# Designing a minibinder against a MarR family regulator

A helix face made of glycine and alanine, bordered by acidic side chains, offers a binder little to grip. The binder has to fit closely against a shallow surface while accommodating charges that are costly to take out of water. That is the problem at this site on a MarR family DNA-binding transcriptional regulator from Actinomycetes.

Target sequence: MAARPADALPARPRTPSLLYAVKQVELAVRAHLDELLRVSGTTVLQYTALTVLARRDGLTTAELARNSFVTPQAMGELVTALERRGLIERRPDPGNRRRLLISLTGAGAELLAGLDEPVRGLEERMVSAFTADERAAFADHLNRARAALAAEPAR

Starting 90-residue minibinder: SSPAVEVLSRDPHVRRLIAMHVEQARRYLRERGYGSSAENIRAAAEELLDSSRPAQIIFNYVASKARELGVTEEEEAVRVLLRLVERAAQ

The predicted pose of the binder on its target:
């Protein structure tokens, strides 16, 4: 029988888990985005909600919360703050007058359009070491990972 | 001349957003060595709708306002946007 301790290979460094790697990237993105948005007086969560509304007009608070990755309570506070700043407006739902639909205002659209260049600069920095093919693969893999998790919880 | 174009041309936010889109179109032309005639600006502004995030934000807002004025087809909303661009570029 071979001698166990004398033949052992040294342990190799372990690759961090993909979940930890995703968390590290998200935290770094959030920190840079928060700094970038500070001059406009906009939080990262406010910015996220505005980008969702720029793509999907006329959402309820619950729909906006789901698409912005925040609780309904947190979204209620964000909506109030955004409305006070004149960046969104609420109107009765024509199909259910007891519900309010949230839309981006002209001021909200102006703010977002003006933020595109610095936000795009952050994205370019994040993937600056990637080739064009690697950037396409990165986007594809992120989308597939998101889709795999979309059905996970009923509650 | 479209009633939506007349109404929206007087909206202060639409005017500012269109001015931003015109400036993006002018930059697009300069980078490629084209002249900045109104016709070229309209063509560049249309091209940017497929490739520029701020152009898409601007279009989505203008299209939403045009829908309130009875413009329900996307192709017609694009025409409304481009006519606003032409007027601003003169």

All structures and binding effects here are predictions, and none of these binders has been made or assayed.

Binder helices 2 and 4 lie against the target helix that carries G106 to D116, and helix 4 also reaches target A54, D57 and R91. Every mutation is in the binder, and each variant is built on and compared with the baseline, the best design so far.

Variant 1. M20W + Y61Q replaces a helix 2 methionine resting on target A113 and a helix 4 tyrosine that covers target T105, G106 and A109 and hydrogen-bonds to the G106 backbone. The calculation strongly disfavors the pair. No reliable binding pose emerges. Glutamine probably cannot replace a flat ring against this surface, though tryptophan may also be too bulky.

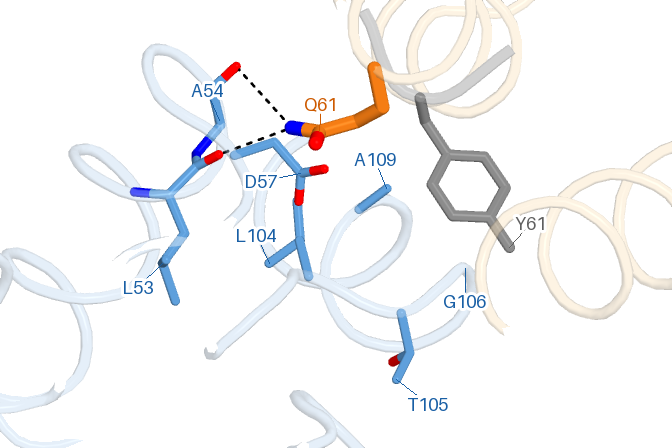
Y61Q is shown with the old side chain in gray, the new one in orange, and target residues including T105, G106 and A109 in blue. Throughout, dashed lines are the polar contacts of just the one model drawn; the text follows the consensus of the predictions, so the two can differ.

Variant 2. In helix 4, R53L + N60I changes an arginine that grazes target D116 and an asparagine hydrogen-bonded to the backbone of target A54. This variant is heavily disfavored, and its placement is uncertain. An isoleucine side chain cannot make that hydrogen bond, a plausible cost that cannot be separated from the loss of arginine.

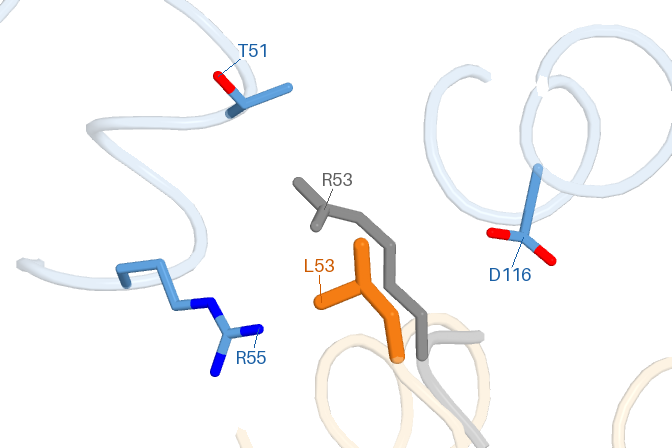
R53L is shown with target T51, R55 and D116.

Variant 3. H13D + M20F alters helix 2, where H13 touches target G106 and A107 and hydrogen-bonds to E110, and M20 meets target A113. The calculation has no real preference, so the baseline stays. D13 touches only target G106, while F20 spans target A113 and G114. Binder I57 gains contact with target A54, and binder R16 stops packing against target E110. The gains and losses may simply cancel.

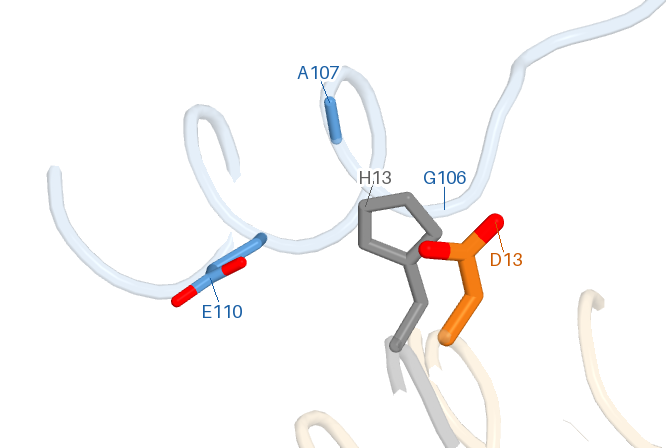
H13D is shown with target G106, A107 and E110.

Variant 4. H13Y + M20Y puts tyrosines in place of the same histidine, bonded to target E110, and the methionine on target A113. The result is disfavored. Y13 still lies against target G106 and A107 but lacks the E110 bond, while Y20 touches target A113 and hydrogen-bonds to its backbone. Losing the E110 bond is an incomplete explanation, since variant 3 loses it too. The larger rings may fit less comfortably.

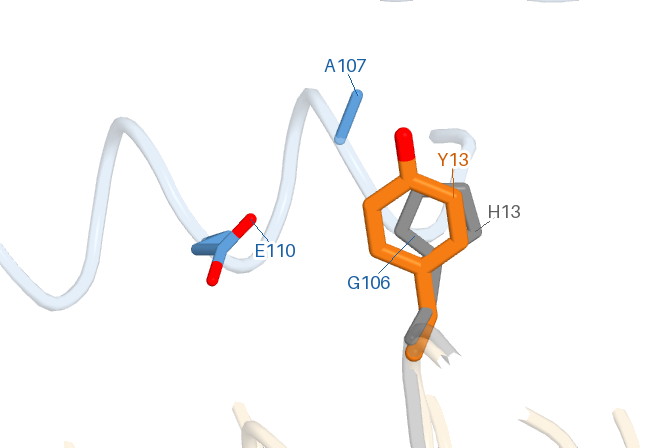
H13Y is shown with target G106, A107 and E110.

Variant 5. R16E + Y61H reverses the charge of a helix 2 arginine salt-bridged to target E110 and shrinks the ring over target T105, G106 and A109. The calculation disfavors this by a wide margin and finds no dependable pose. Repulsion between binder E16 and target E110 is a likely cause, and histidine may not reach the backbone as tyrosine does.

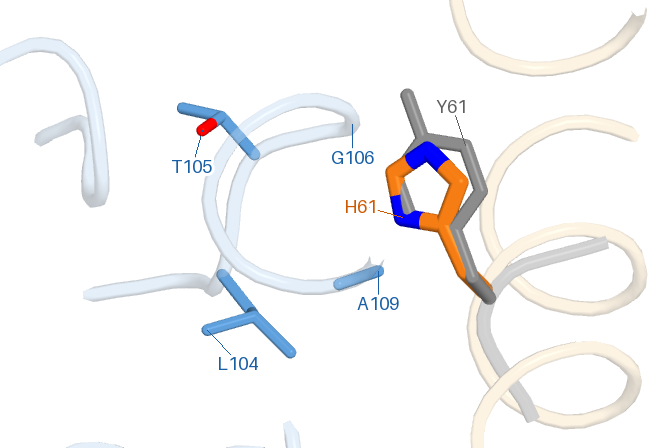
Y61H is shown with target L104, T105, G106 and A109.

Variant 6. L17R + E68L exchanges a helix 2 leucine lying on target A109 and E110 and a helix 4 glutamate paired with target R91. The combination is strongly disfavored, leaving no trustworthy contacts to inspect. It may bury a charge where leucine provides nonpolar packing, and it removes the carboxylate that the salt bridge needs.

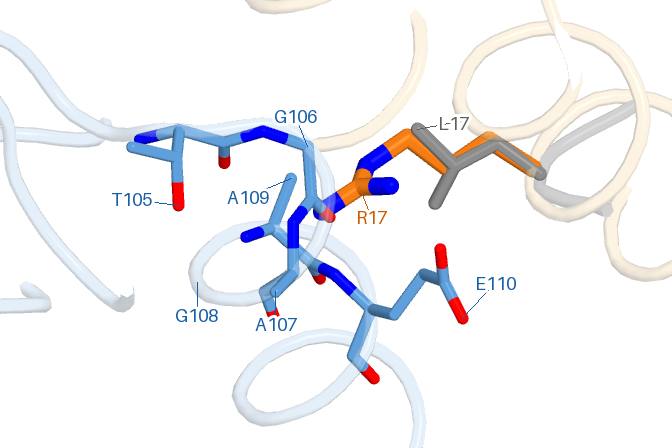
L17R, laid onto the baseline pose, is shown with target residues including A109 and E110.

Variant 7. R16L + L17F changes neighbors: the arginine paired with target E110 and the leucine against target A109 and E110. This is sharply disfavored, and the binder cannot be placed with confidence. Leucine cannot form the salt bridge, and a rigid phenyl ring may hold the helices apart.

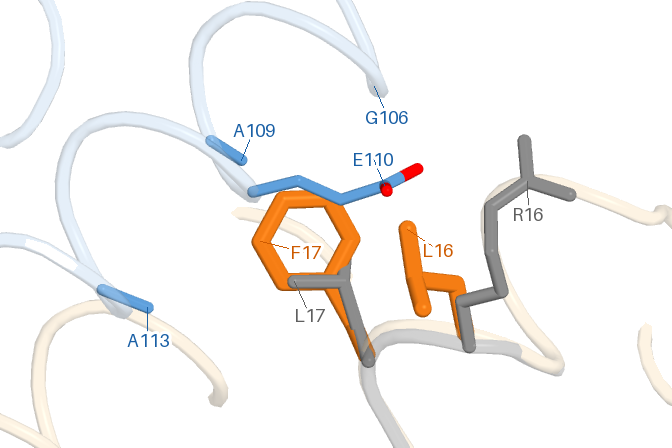
R16L + L17F, laid onto the baseline pose, is shown with target G106, A109, E110 and A113.

Variant 8. Y34R + D50S changes a loop tyrosine and a helix 3 aspartate, neither in steady contact with the target. The calculation favors this variant, which becomes the baseline. The new residues make no persistent contact either, so contacts do not explain the gain. Both mutations make the binder's net charge more positive, which might suit an acidic site.

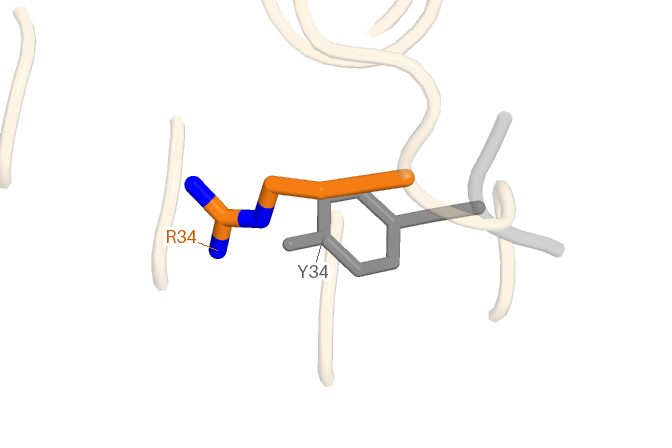
Y34R is shown with no target residue close enough to draw.

Variant 9. H13D + P54K replaces the histidine contacting target G106, A107 and E110, along with a proline early in helix 4 that sits on target A113 and D116. The pair is favored, and both mutations join Y34R + D50S in the baseline. D13 touches only target G106, while K54 keeps the proline's partners. Lysine may complement the charge of target D116, although no salt bridge appears and neither mutation is tested alone.

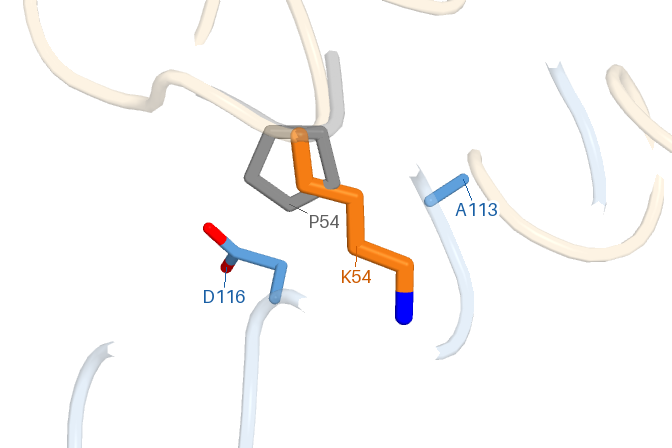
P54K is shown with target A113 and D116.

Variant 10. D13H + R53F restores histidine where aspartate touches target G106 and removes an arginine that, in this baseline, forms a salt bridge with target E123. The calculation is essentially indifferent, and neither mutation is kept. H13 regains target A107 and the E110 hydrogen bond, while F53 lies against target T51, A54 and R55. These contacts may offset the lost salt bridge.

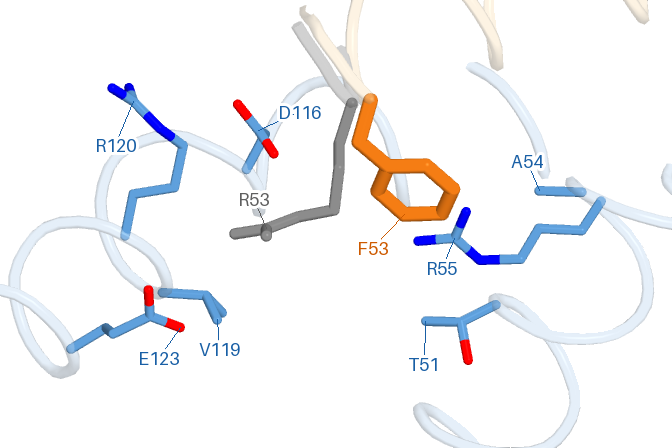
R53F is shown with target residues including T51, A54, R55 and E123.

Variant 11. R53F + R83D again replaces the partner of target E123, now alongside a helix 5 arginine with no lasting target contact. The variant is neither favored nor disfavored, so the baseline holds. F53 again finds target T51, A54 and R55. Binder R67 gains a salt bridge to target D57, while binder Y61 loses its backbone hydrogen bond. Position 53 seems able to use either charge pairing or aromatic packing.

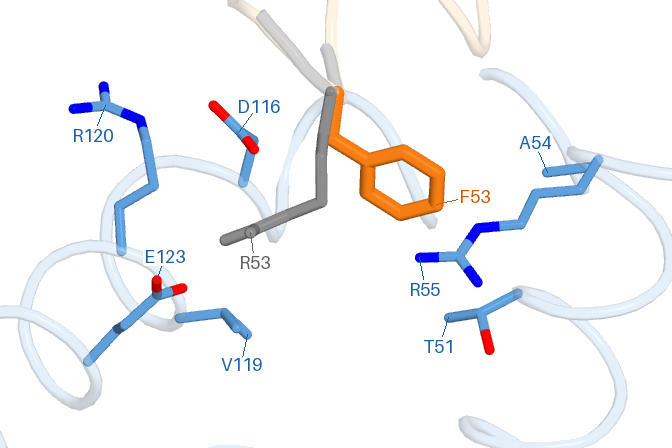
R53F is shown near target residues including T51, A54, R55 and E123.

Variant 12. K54N + I57Q puts amides in place of the lysine on target A113 and D116 and a helix 4 isoleucine on target A109 and L112. The calculation strongly disfavors the change and yields no convincing complex. Glutamine is probably a poor match for that hydrophobic patch, and the shorter, neutral asparagine may add to the cost.

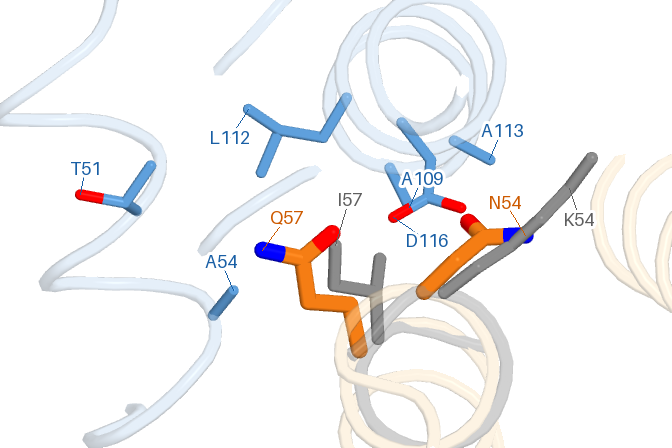
K54N + I57Q is shown with target residues including A109, L112, A113 and D116.

Variant 13. K54R + A89S swaps the lysine against target A113 and D116 for another base and changes a helix 5 alanine that has no stable target contact. The outcome is about level with the baseline, which is retained. R54 keeps the same partners, binder S64 hydrogen-bonds to target D57, and binder R16 loses its packing against target E110. Either long, positive side chain appears acceptable at position 54.

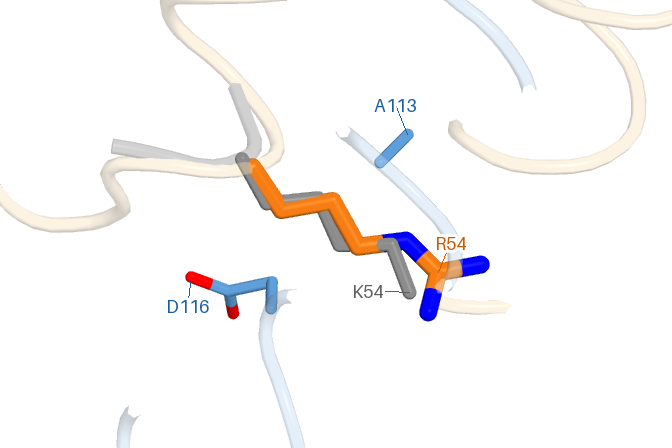
K54R is shown with target A113 and D116.

Variant 14. M20L + K54Y changes two residues touching target A113, of which the lysine also meets target D116. This is heavily disfavored by the calculation. L20 contacts target E110 instead, and Y54 retains only target A113, although binder S64 gains a hydrogen bond to target D57. Poorer coverage of A113, or the loss of positive charge beside D116, could be responsible.

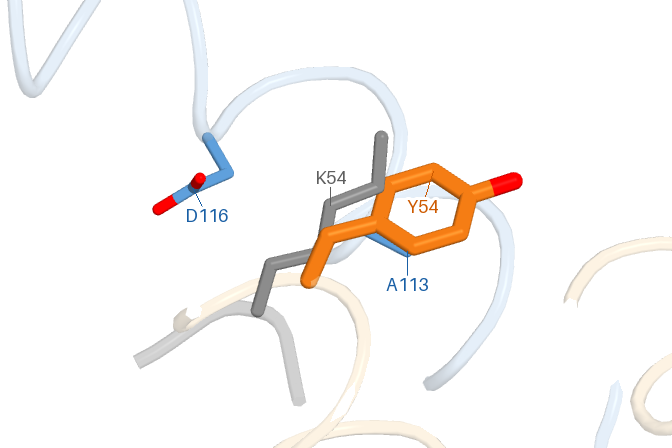
K54Y is shown with target A113 and D116.

Variant 15. D13Q + I57W replaces the aspartate on target G106 and the isoleucine against target A109 and L112. It is disfavored by a large margin, with no well-defined binding mode. Since position 13 accepts both histidine and aspartate, the likelier cause is an indole too large for the space between the helices.

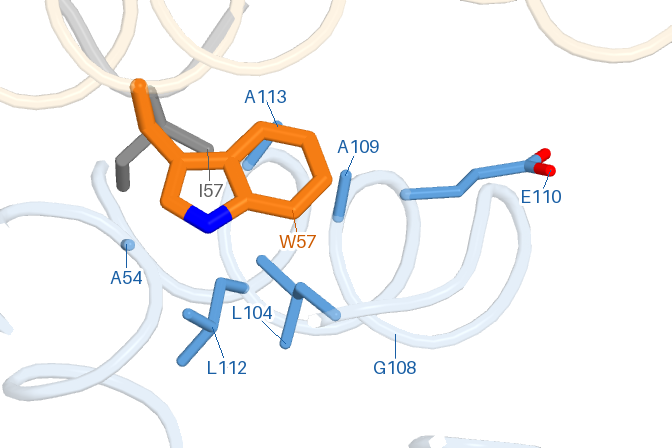
I57W, laid onto the baseline pose, is shown with target residues including A54, A109, L112 and A113.

Variant 16. K54I + E68L substitutes hydrophobic residues for the lysine on target A113 and D116 and the glutamate salt-bridged to target R91. The calculation strongly disfavors them. I54 touches only target D116, and L68 has no steady partner. Both variants containing E68L fare badly, which suggests that the salt bridge matters, but each carries another interface mutation.

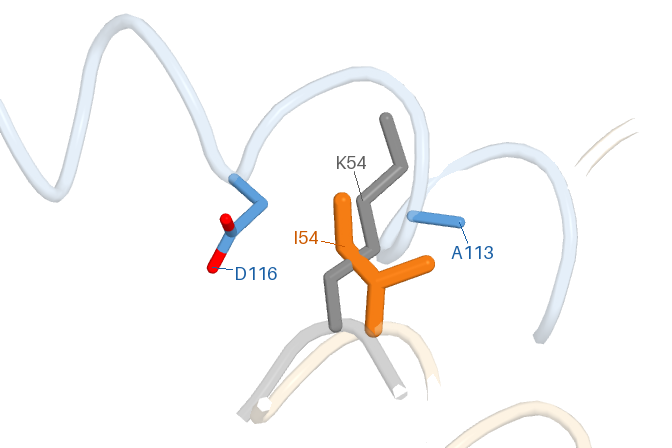
K54I is shown with target A113 and D116.

The best design is variant 9, carrying H13D + Y34R + D50S + P54K. The calculation strongly favors it over the start and predicts its interface with confidence.

Final sequence: SSPAVEVLSRDPDVRRLIAMHVEQARRYLRERGRGSSAENIRAAAEELLSSSRKAQIIFNYVASKARELGVTEEEEAVRVLLRLVERAAQ

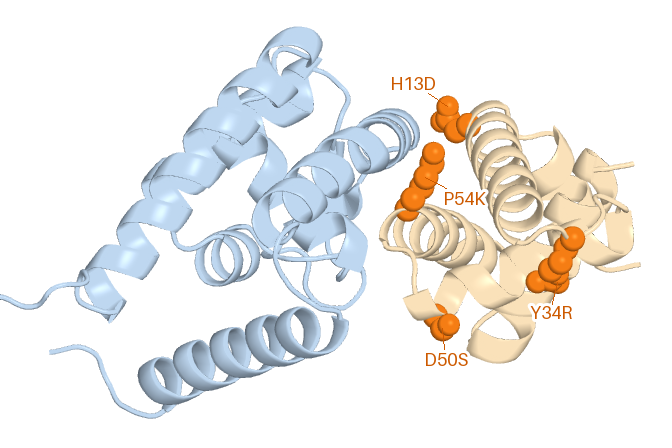
The final complex is shown with the target in pale blue, the binder in pale orange, and side chains that differ from the start as orange spheres.

Because the mutations come in pairs, the needs of individual positions are inferences. The predictions favor close nonpolar packing against the target helix: binder L17 and I57 around target A109, methionine or perhaps phenylalanine at binder position 20 over target A113, and binder Y61 across target T105, G106 and A109. They also favor keeping binder Y61 and N60 as hydrogen-bond partners for the target backbone.

Around that core, the favored designs have complementary charges: binder R16 with target E110, binder E68 with target R91, and lysine or arginine at binder position 54 beside target D116. Binder positions 13 and 53 are more forgiving, accepting aspartate or histidine and arginine or phenylalanine, respectively, and Y34R + D50S is favored without direct contact. The predictions argue against polar residues or large rings at binder positions 17 and 57, against smaller replacements for Y61, and against trading the charges at 16, 54 and 68 for hydrophobic side chains.